Side-chain substitutions in a nanobody against 4-carboxymuconolactone decarboxylase

A glutamate in a loop of the target, 4-carboxymuconolactone decarboxylase from Pseudomonadota, stood out in an otherwise largely helical site: the starting nanobody surrounded it with framework, CDR2 and CDR3 residues. All structures here were computed, and each effect on binding was judged from a predicted interface, not measured.

Target sequence: MKDAMERGLAVFEQLRGAERARNMADSMTDGKFGASMAALSIDFVFGSVWAREGLDRRARSLVTLGILIALRQRDELKNHVRIALTNGLSMGEIEEVMIQASVYAGFPAAHTASNAAAEVLEALEIERGSAVNGR

Starting nanobody: QVQLVESGGGLVQAGGSLRLSCGASGTILDFDVMGWYRQASGKQRELVASILSNGRTNYADSVKGRFTISRDNAKNTVYLQMNSLKPEDTAVYYCKAADVDGGTISLYWGQGTQVTVSS

Co-folded model of the target and the binder:
């Protein structure tokens, strides 16, 4: 099996892109503050958790969005709205996550999350109820 | 300092084709979306087509079936293949890119390239 570090960089690239993956790989070994956290992130978060086969990438995004809504992590939520689209979620499915979370995380947290998601979706030219490519 | 540079515009006969290109100058970024807008004389700027980094596309109804957007993520370049051109496609075409990172949303625009479709 590939080691978790190699697997983690590959997964990270698939989720965040080649330039960010290259920058992450460099930061892991540059000896600066944060290098150890970058290495742990690649090894554990991406290589040992996101890479697991027990849930597919769509399902992992759904879980992640729900947690970030509840923890009111607005900036990381924006990153994961973008990642969720990469993993195949629709705007409608992302909206359903906000609705579901309102019941268990509270309406104010879900509302804040909905506003953050709207900013990302608008920037990416994704409109409510519309399918990408007209489908 | 990100600069988007369009190319491939020009004069073409109705029914003809053009291929527009847009690339980032001086900097390489992982753009989350790239796309094309157009503005005809006296009209508002409108979305023509956009494409996400994962290949998902969106098209204006007026160009579906005639225009195809594609991107080369390694070069941060977006292309617009315009087929079956009509005089109403005459406009300045603008490239757009956007990036979402750490809660920051950055928007970039090109300077535009003229497309003129003669009857």

With each chain numbered sequentially, that glutamate was Glu125, and it formed a salt bridge with binder Lys96. The target also offered hydrophobic side chains (Leu85, Val120, Leu124, Ile126) and basic ones (Arg16, Arg20, Arg82). Each round altered the incumbent, meaning the best design so far, and substitutions were carried forward only when the variant replaced it.

1. V33F+V100Q changed two binder valines. Val33 had rested against target Leu124, while Val100 had touched target Lys78 and Val120 and hydrogen-bonded to Arg20 through its backbone. Carrying both substitutions, the binder was predicted to interact far more weakly than the starting design, which remained the incumbent. No reliable pose emerged; added bulk at 33 or added polarity at 100 could have been responsible.

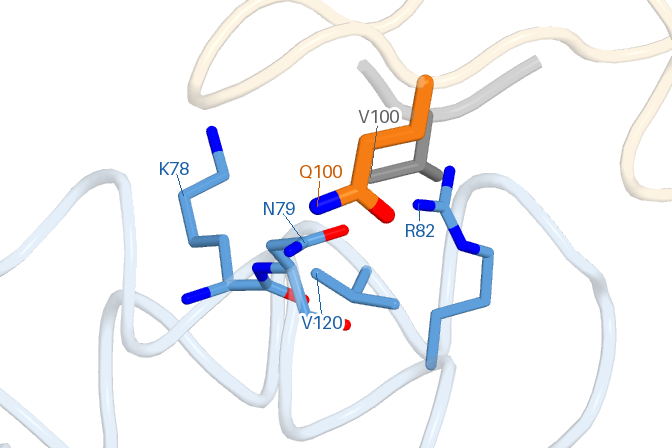
V100Q is shown near target Lys78, Arg82 and Val120, with the old side chain gray, the new one orange and target residues blue. Each close-up shows one of several predicted models, with close polar atoms joined by dashes; the text goes by what most predictions agree on, which may be fewer bonds.

2. S53T+Y59K altered two CDR2 residues that had made no lasting contact with the target. With this pair, the modelled binder appeared to bind more tightly, and it became the incumbent. Thr53 only grazed target Thr86, and Lys59 found no steady partner, so the contacts did not explain the gain or show which substitution produced it.

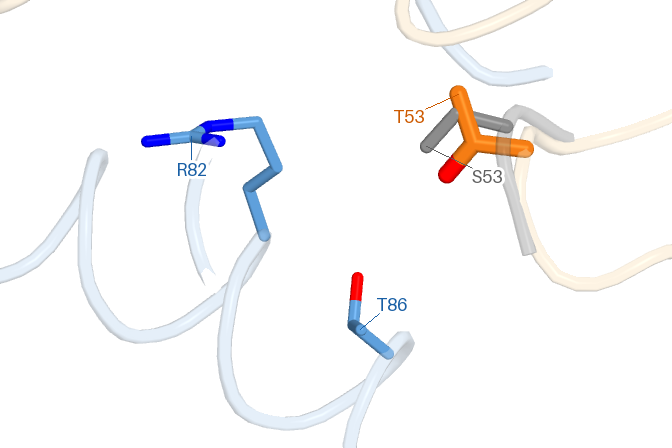
S53T is shown with target Arg82 and Thr86.

3. S50L+R56H replaced Ser50, which had lightly touched target Leu124 and Glu125, and Arg56, which had brushed target Leu85, Leu89, Ser90 and Ile126. In brief, the prediction was much worse. The binder could not be placed with confidence. Leucine may have crowded the target loop, or histidine may have lacked arginine's reach.

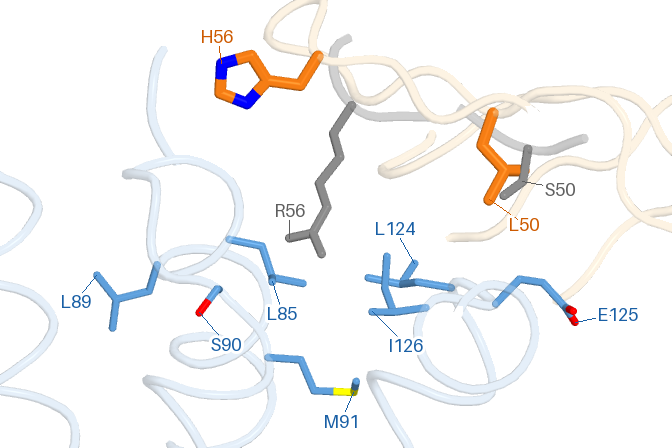
S50L+R56H is shown with target Leu85, Leu89, Leu124, Glu125 and Ile126.

4. T53K put a long, positive side chain where threonine had just reached target Thr86. Carrying it, the binder formed a far weaker predicted interaction than the incumbent. There was no dependable pose to inspect, but repulsion from nearby target Arg82 was a plausible cause.

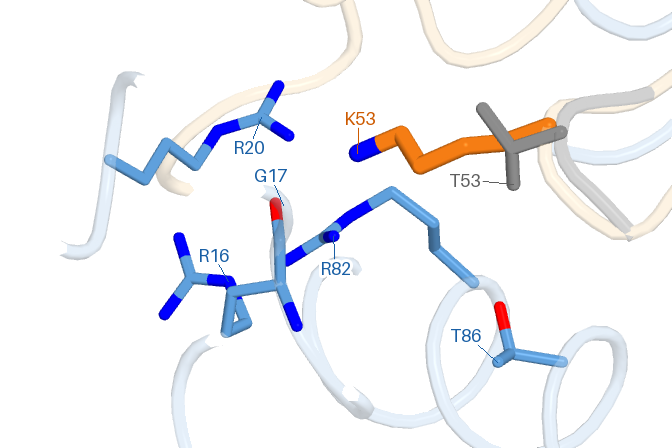
T53K is shown with target Arg20, Arg82 and Thr86.

5. I105D introduced an acid in CDR3, where isoleucine had lain against target Glu119, Val120 and Ala123. With it, the binder was predicted to bind much less tightly. Its position became uncertain, probably because aspartate both removed hydrophobic surface and brought negative charge toward Glu119.

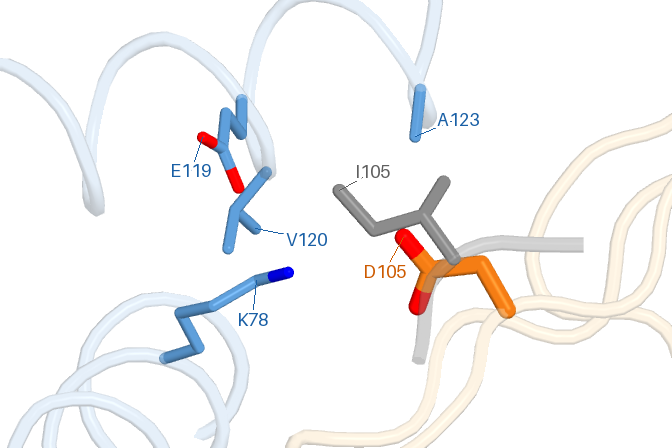
I105D is shown with target Glu119, Val120 and Ala123.

6. D30A+G103Y changed CDR1 and CDR3 together. Asp30 had nestled against target Gly17, Glu19 and Arg20 and hydrogen-bonded to the backbone from Ala18 to Arg20; the backbone of Gly103 had bonded to target Lys78. The computed verdict was far worse, with no convincing pose. Alanine cannot accept side-chain hydrogen bonds, and tyrosine needs much more room than glycine, so either could have hurt.

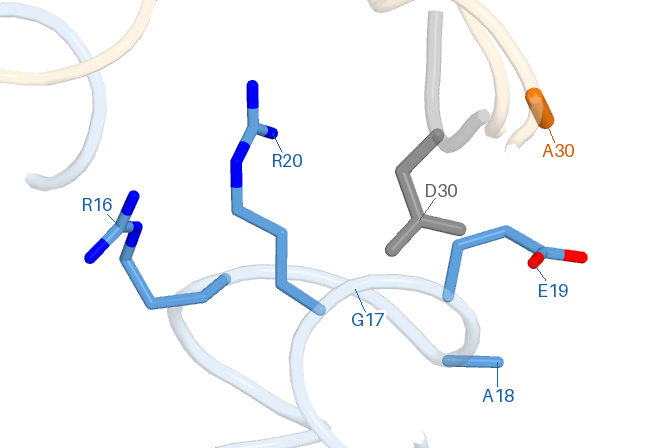
D30A is shown beside the target stretch from Arg16 to Arg20.

7. V100P+I105T replaced Val100, which had contacted target Lys78, Arg82 and Val120 and bonded through its backbone to Arg20 and Arg82, and Ile105, which had met target Glu119, Val120 and Ala123. Carrying both, the binder was expected to interact far more weakly than the incumbent. No clear binding arrangement was found. Proline may have distorted CDR3 while threonine reduced its hydrophobic contact.

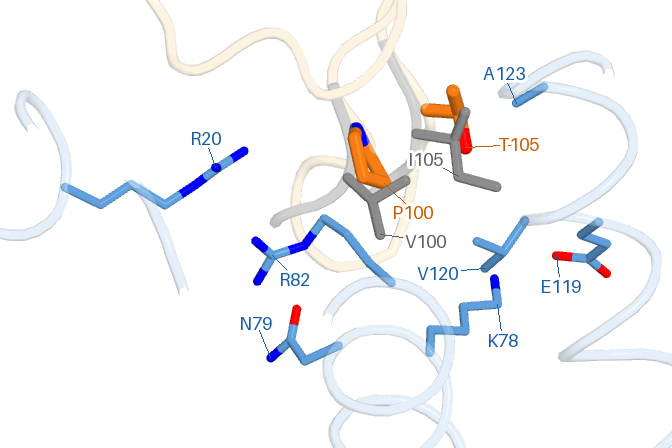
V100P+I105T is shown with target Arg20, Arg82, Val120 and Ala123.

8. G103E added an acidic side chain where glycine's backbone had hydrogen-bonded to target Lys78. With it, the modelled binder appeared to bind less tightly. Glu103 formed salt bridges with target Arg74 and Lys78, but also pressed against Asp75 and approached Glu119. Binder Asp30 loosened its hold on target Arg20, and binder Ile105 left target Val120. Repulsion and these losses apparently outweighed the new salt bridges.

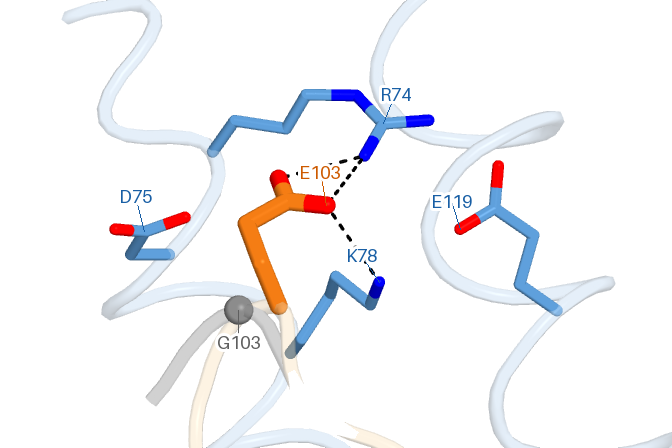
G103E is shown with target Arg74, Asp75, Lys78 and Glu119.

9. I105T, now alone, put a smaller, more polar residue where isoleucine had contacted target Glu119, Val120 and Ala123. In a word, the prediction was worse. Thr105 merely skimmed target Lys78 and Ala123, and binder Asp30 lost its packing against target Arg20. This suggested that hydrophobic bulk mattered at 105, and that proline had contributed to the larger drop in round 7.

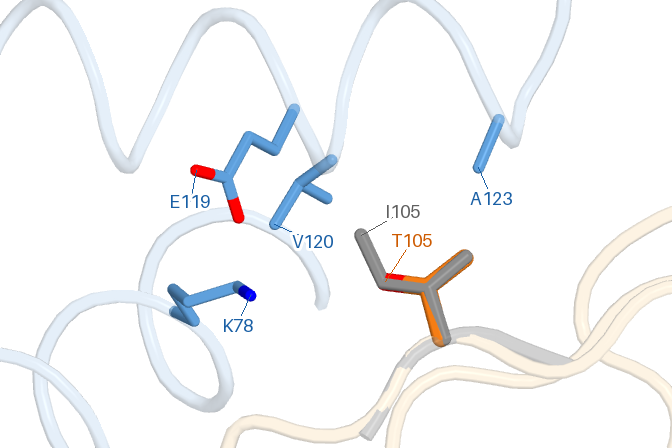
I105T is shown with target Lys78, Glu119, Val120 and Ala123.

10. D32Y+G102H replaced Asp32, a salt-bridge partner of target Arg20 and Arg82, and Gly102, whose backbone had bonded to target Asn79. Carrying these, the binder formed a much weaker computed interaction than the incumbent and had no trustworthy pose. Losing the acid that paired with the arginines was a likely cause, although histidine could also have crowded CDR3.

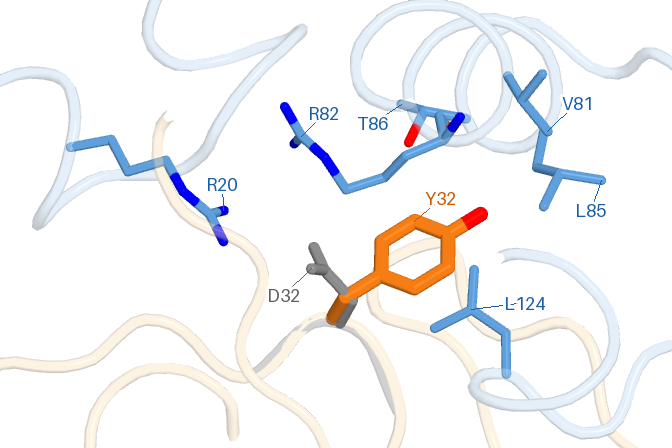
D32Y is shown with target Arg20, Arg82 and Leu85.

11. L52F placed an aromatic ring in CDR2, where leucine had leaned on target Ile126. With it, the binder was predicted to bind more tightly, and it became the incumbent. Phe52 lay against target Leu85, while binder Val100 gained contact with target Leu124. The larger side chain probably filled this hydrophobic patch more completely.

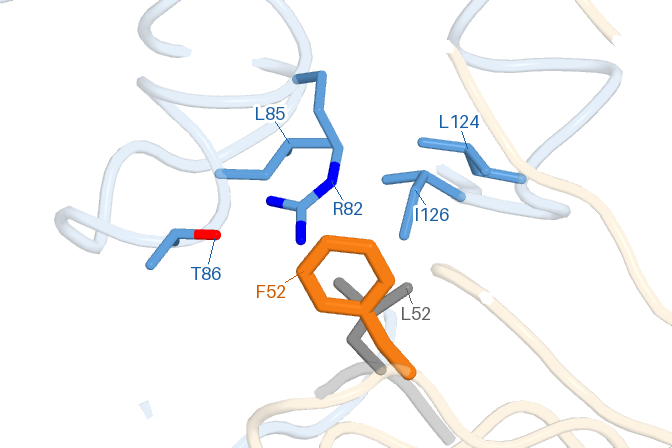
L52F is shown with target Leu85, Leu124 and Ile126.

12. D30Y replaced the aspartate that had sat against target Gly17, Glu19 and Arg20 and bonded to the backbone from Ala18 to Arg20. Summed up, the prediction was far worse. As in round 6, a design without Asp30 could not be reliably positioned. This substitution came alone, strengthening the inference that a compact hydrogen-bond acceptor suited that stretch of backbone.

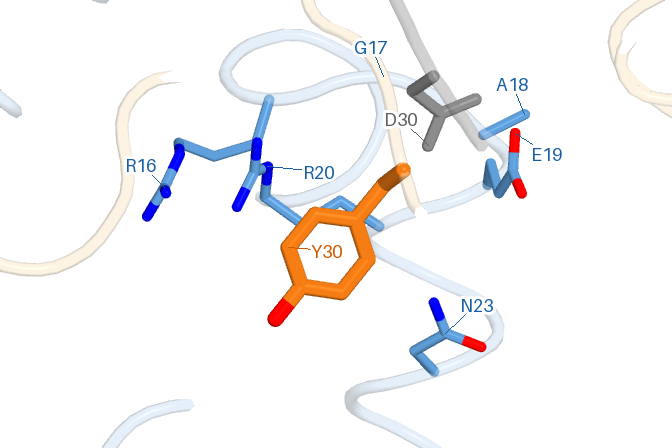
D30Y is shown with target Gly17, Ala18, Glu19 and Arg20.

13. V33A trimmed the CDR1 side chain that had touched target Leu124. Carrying it, the binder formed a stronger predicted interaction than the incumbent and took its place. Ala33 still touched Leu124, binder Phe52 now reached target Ile126, and binder Lys96 hydrogen-bonded to the backbone of target Ala123. Binder Gly103 lost its bond to target Lys78, and binder Ile105 its contact with Ala123. The smaller residue may have let its neighbors settle closer to the target loop.

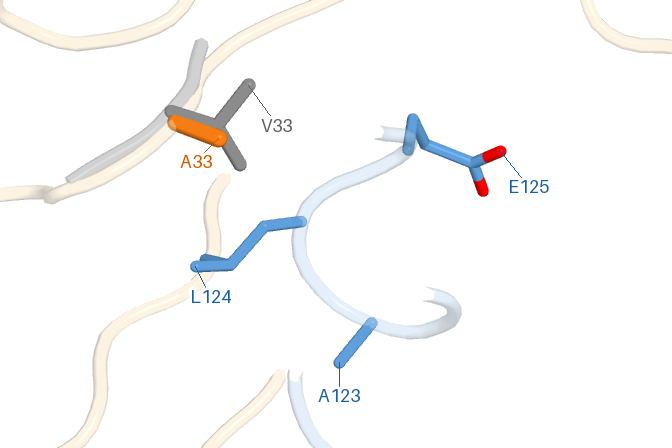
V33A is shown with target Ala123, Leu124 and Glu125.

14. G103D introduced a short acid where glycine had by then only faintly touched target Asp75 and Lys78. With it, the modelled binder appeared to bind less tightly. Asp103 formed a salt bridge with Lys78 but sat close to target Asp75 and Glu119. Binder Asp101 lost its salt bridge to target Arg16, and CDR1 lost some contact with target Glu19 and Arg20. As with glutamate, the neighboring acids probably made negative charge costly.

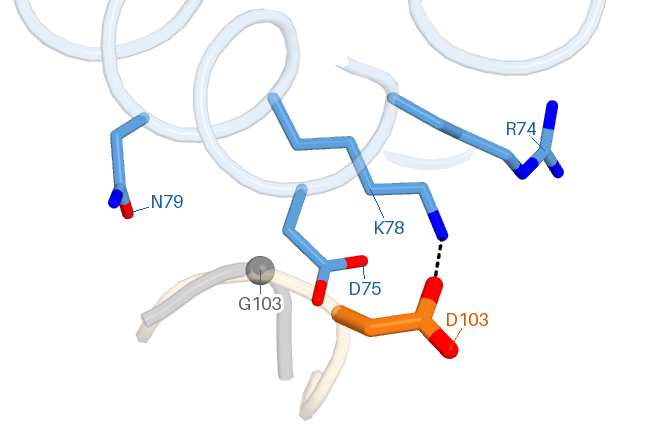
G103D is shown with target Arg74, Asp75, Lys78 and Asn79.

15. F52I+R56N shrank Phe52, which had spanned target Leu85, Leu124 and Ile126, and Arg56, which had hydrogen-bonded to the backbone of target Leu89. In short, the computed result was much worse. Ile52 retained only Ile126, and Asn56 had no steady partner. Binder Lys96 and Val100 also lost their respective contacts with target Ala123 and Leu124. Reduced reach was a plausible explanation at both positions, though their effects could not be separated.

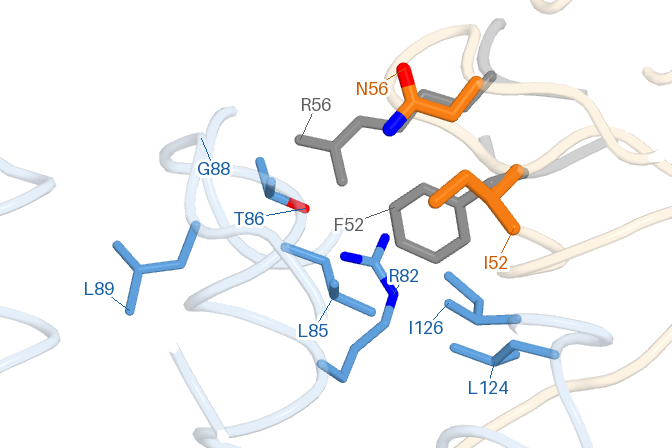
F52I+R56N is shown with target Leu85, Leu89, Leu124 and Ile126.

16. V100Y+I105S replaced Val100, which had contacted target Arg82, Val120 and Leu124 and bonded through its backbone to Arg20, and Ile105, which had covered target Glu119 and Val120. Carrying both, the binder was predicted to interact far more weakly than the incumbent. No credible pose resulted. Serine probably gave up hydrophobic contact as threonine had, and tyrosine may have been too large.

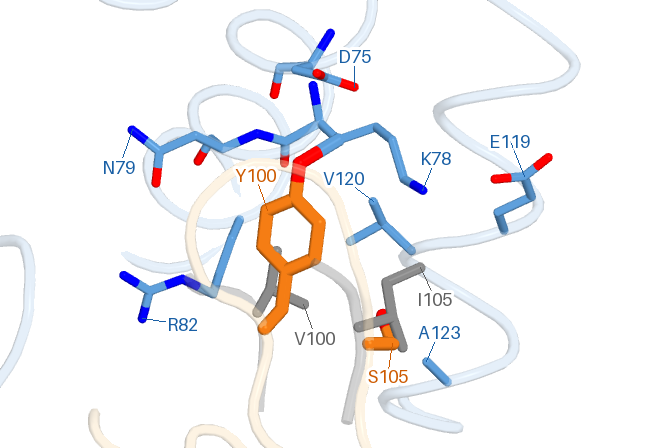
V100Y+I105S is shown with target Lys78, Arg82, Glu119 and Val120.

The best design came from round 13 and carried V33A+L52F+S53T+Y59K. It was predicted to bind far better than the starting nanobody, with moderate confidence in the modelled interface.

Final nanobody: QVQLVESGGGLVQAGGSLRLSCGASGTILDFDAMGWYRQASGKQRELVASIFTNGRTNKADSVKGRFTISRDNAKNTVYLQMNSLKPEDTAVYYCKAADVDGGTISLYWGQGTQVTVSS

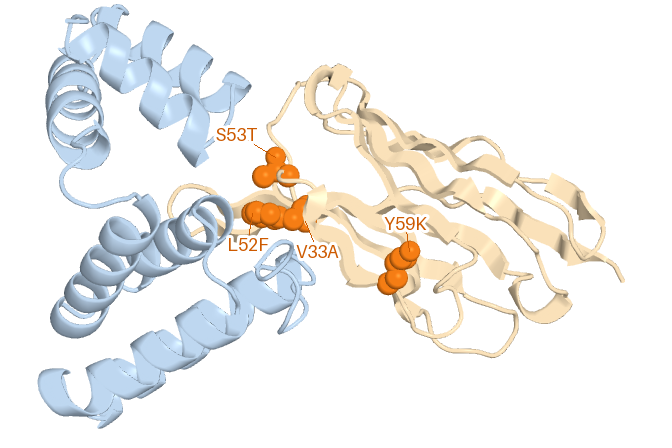
The final complex is shown with the target pale blue, the binder pale orange and the side chains of V33A+L52F+S53T+Y59K as orange spheres.

Against this target, the predictions favored binder acids facing the basic region: Asp30 along the target backbone at Glu19 and Arg20, Asp32 paired with target Arg20 and Arg82, and Asp101 with target Arg16. Of these, only Asp30 was tested alone. Across the hydrophobic surface, they favored an aromatic Phe52, a small Ala33 and an aliphatic Ile105. Binder Val100 and the long Arg56 also seemed worth keeping, though they were changed only in pairs, and Thr53 and Lys59 were favored together. Binder Tyr37, Leu47, Ser50, Asn58 and Lys96 enclosed target Glu125, an arrangement that persisted but went largely untested.

The predictions argued against acids at binder position 103, even when they made salt bridges, and against lysine at 53, polar or acidic residues at 105, and giving up the aspartate at 30.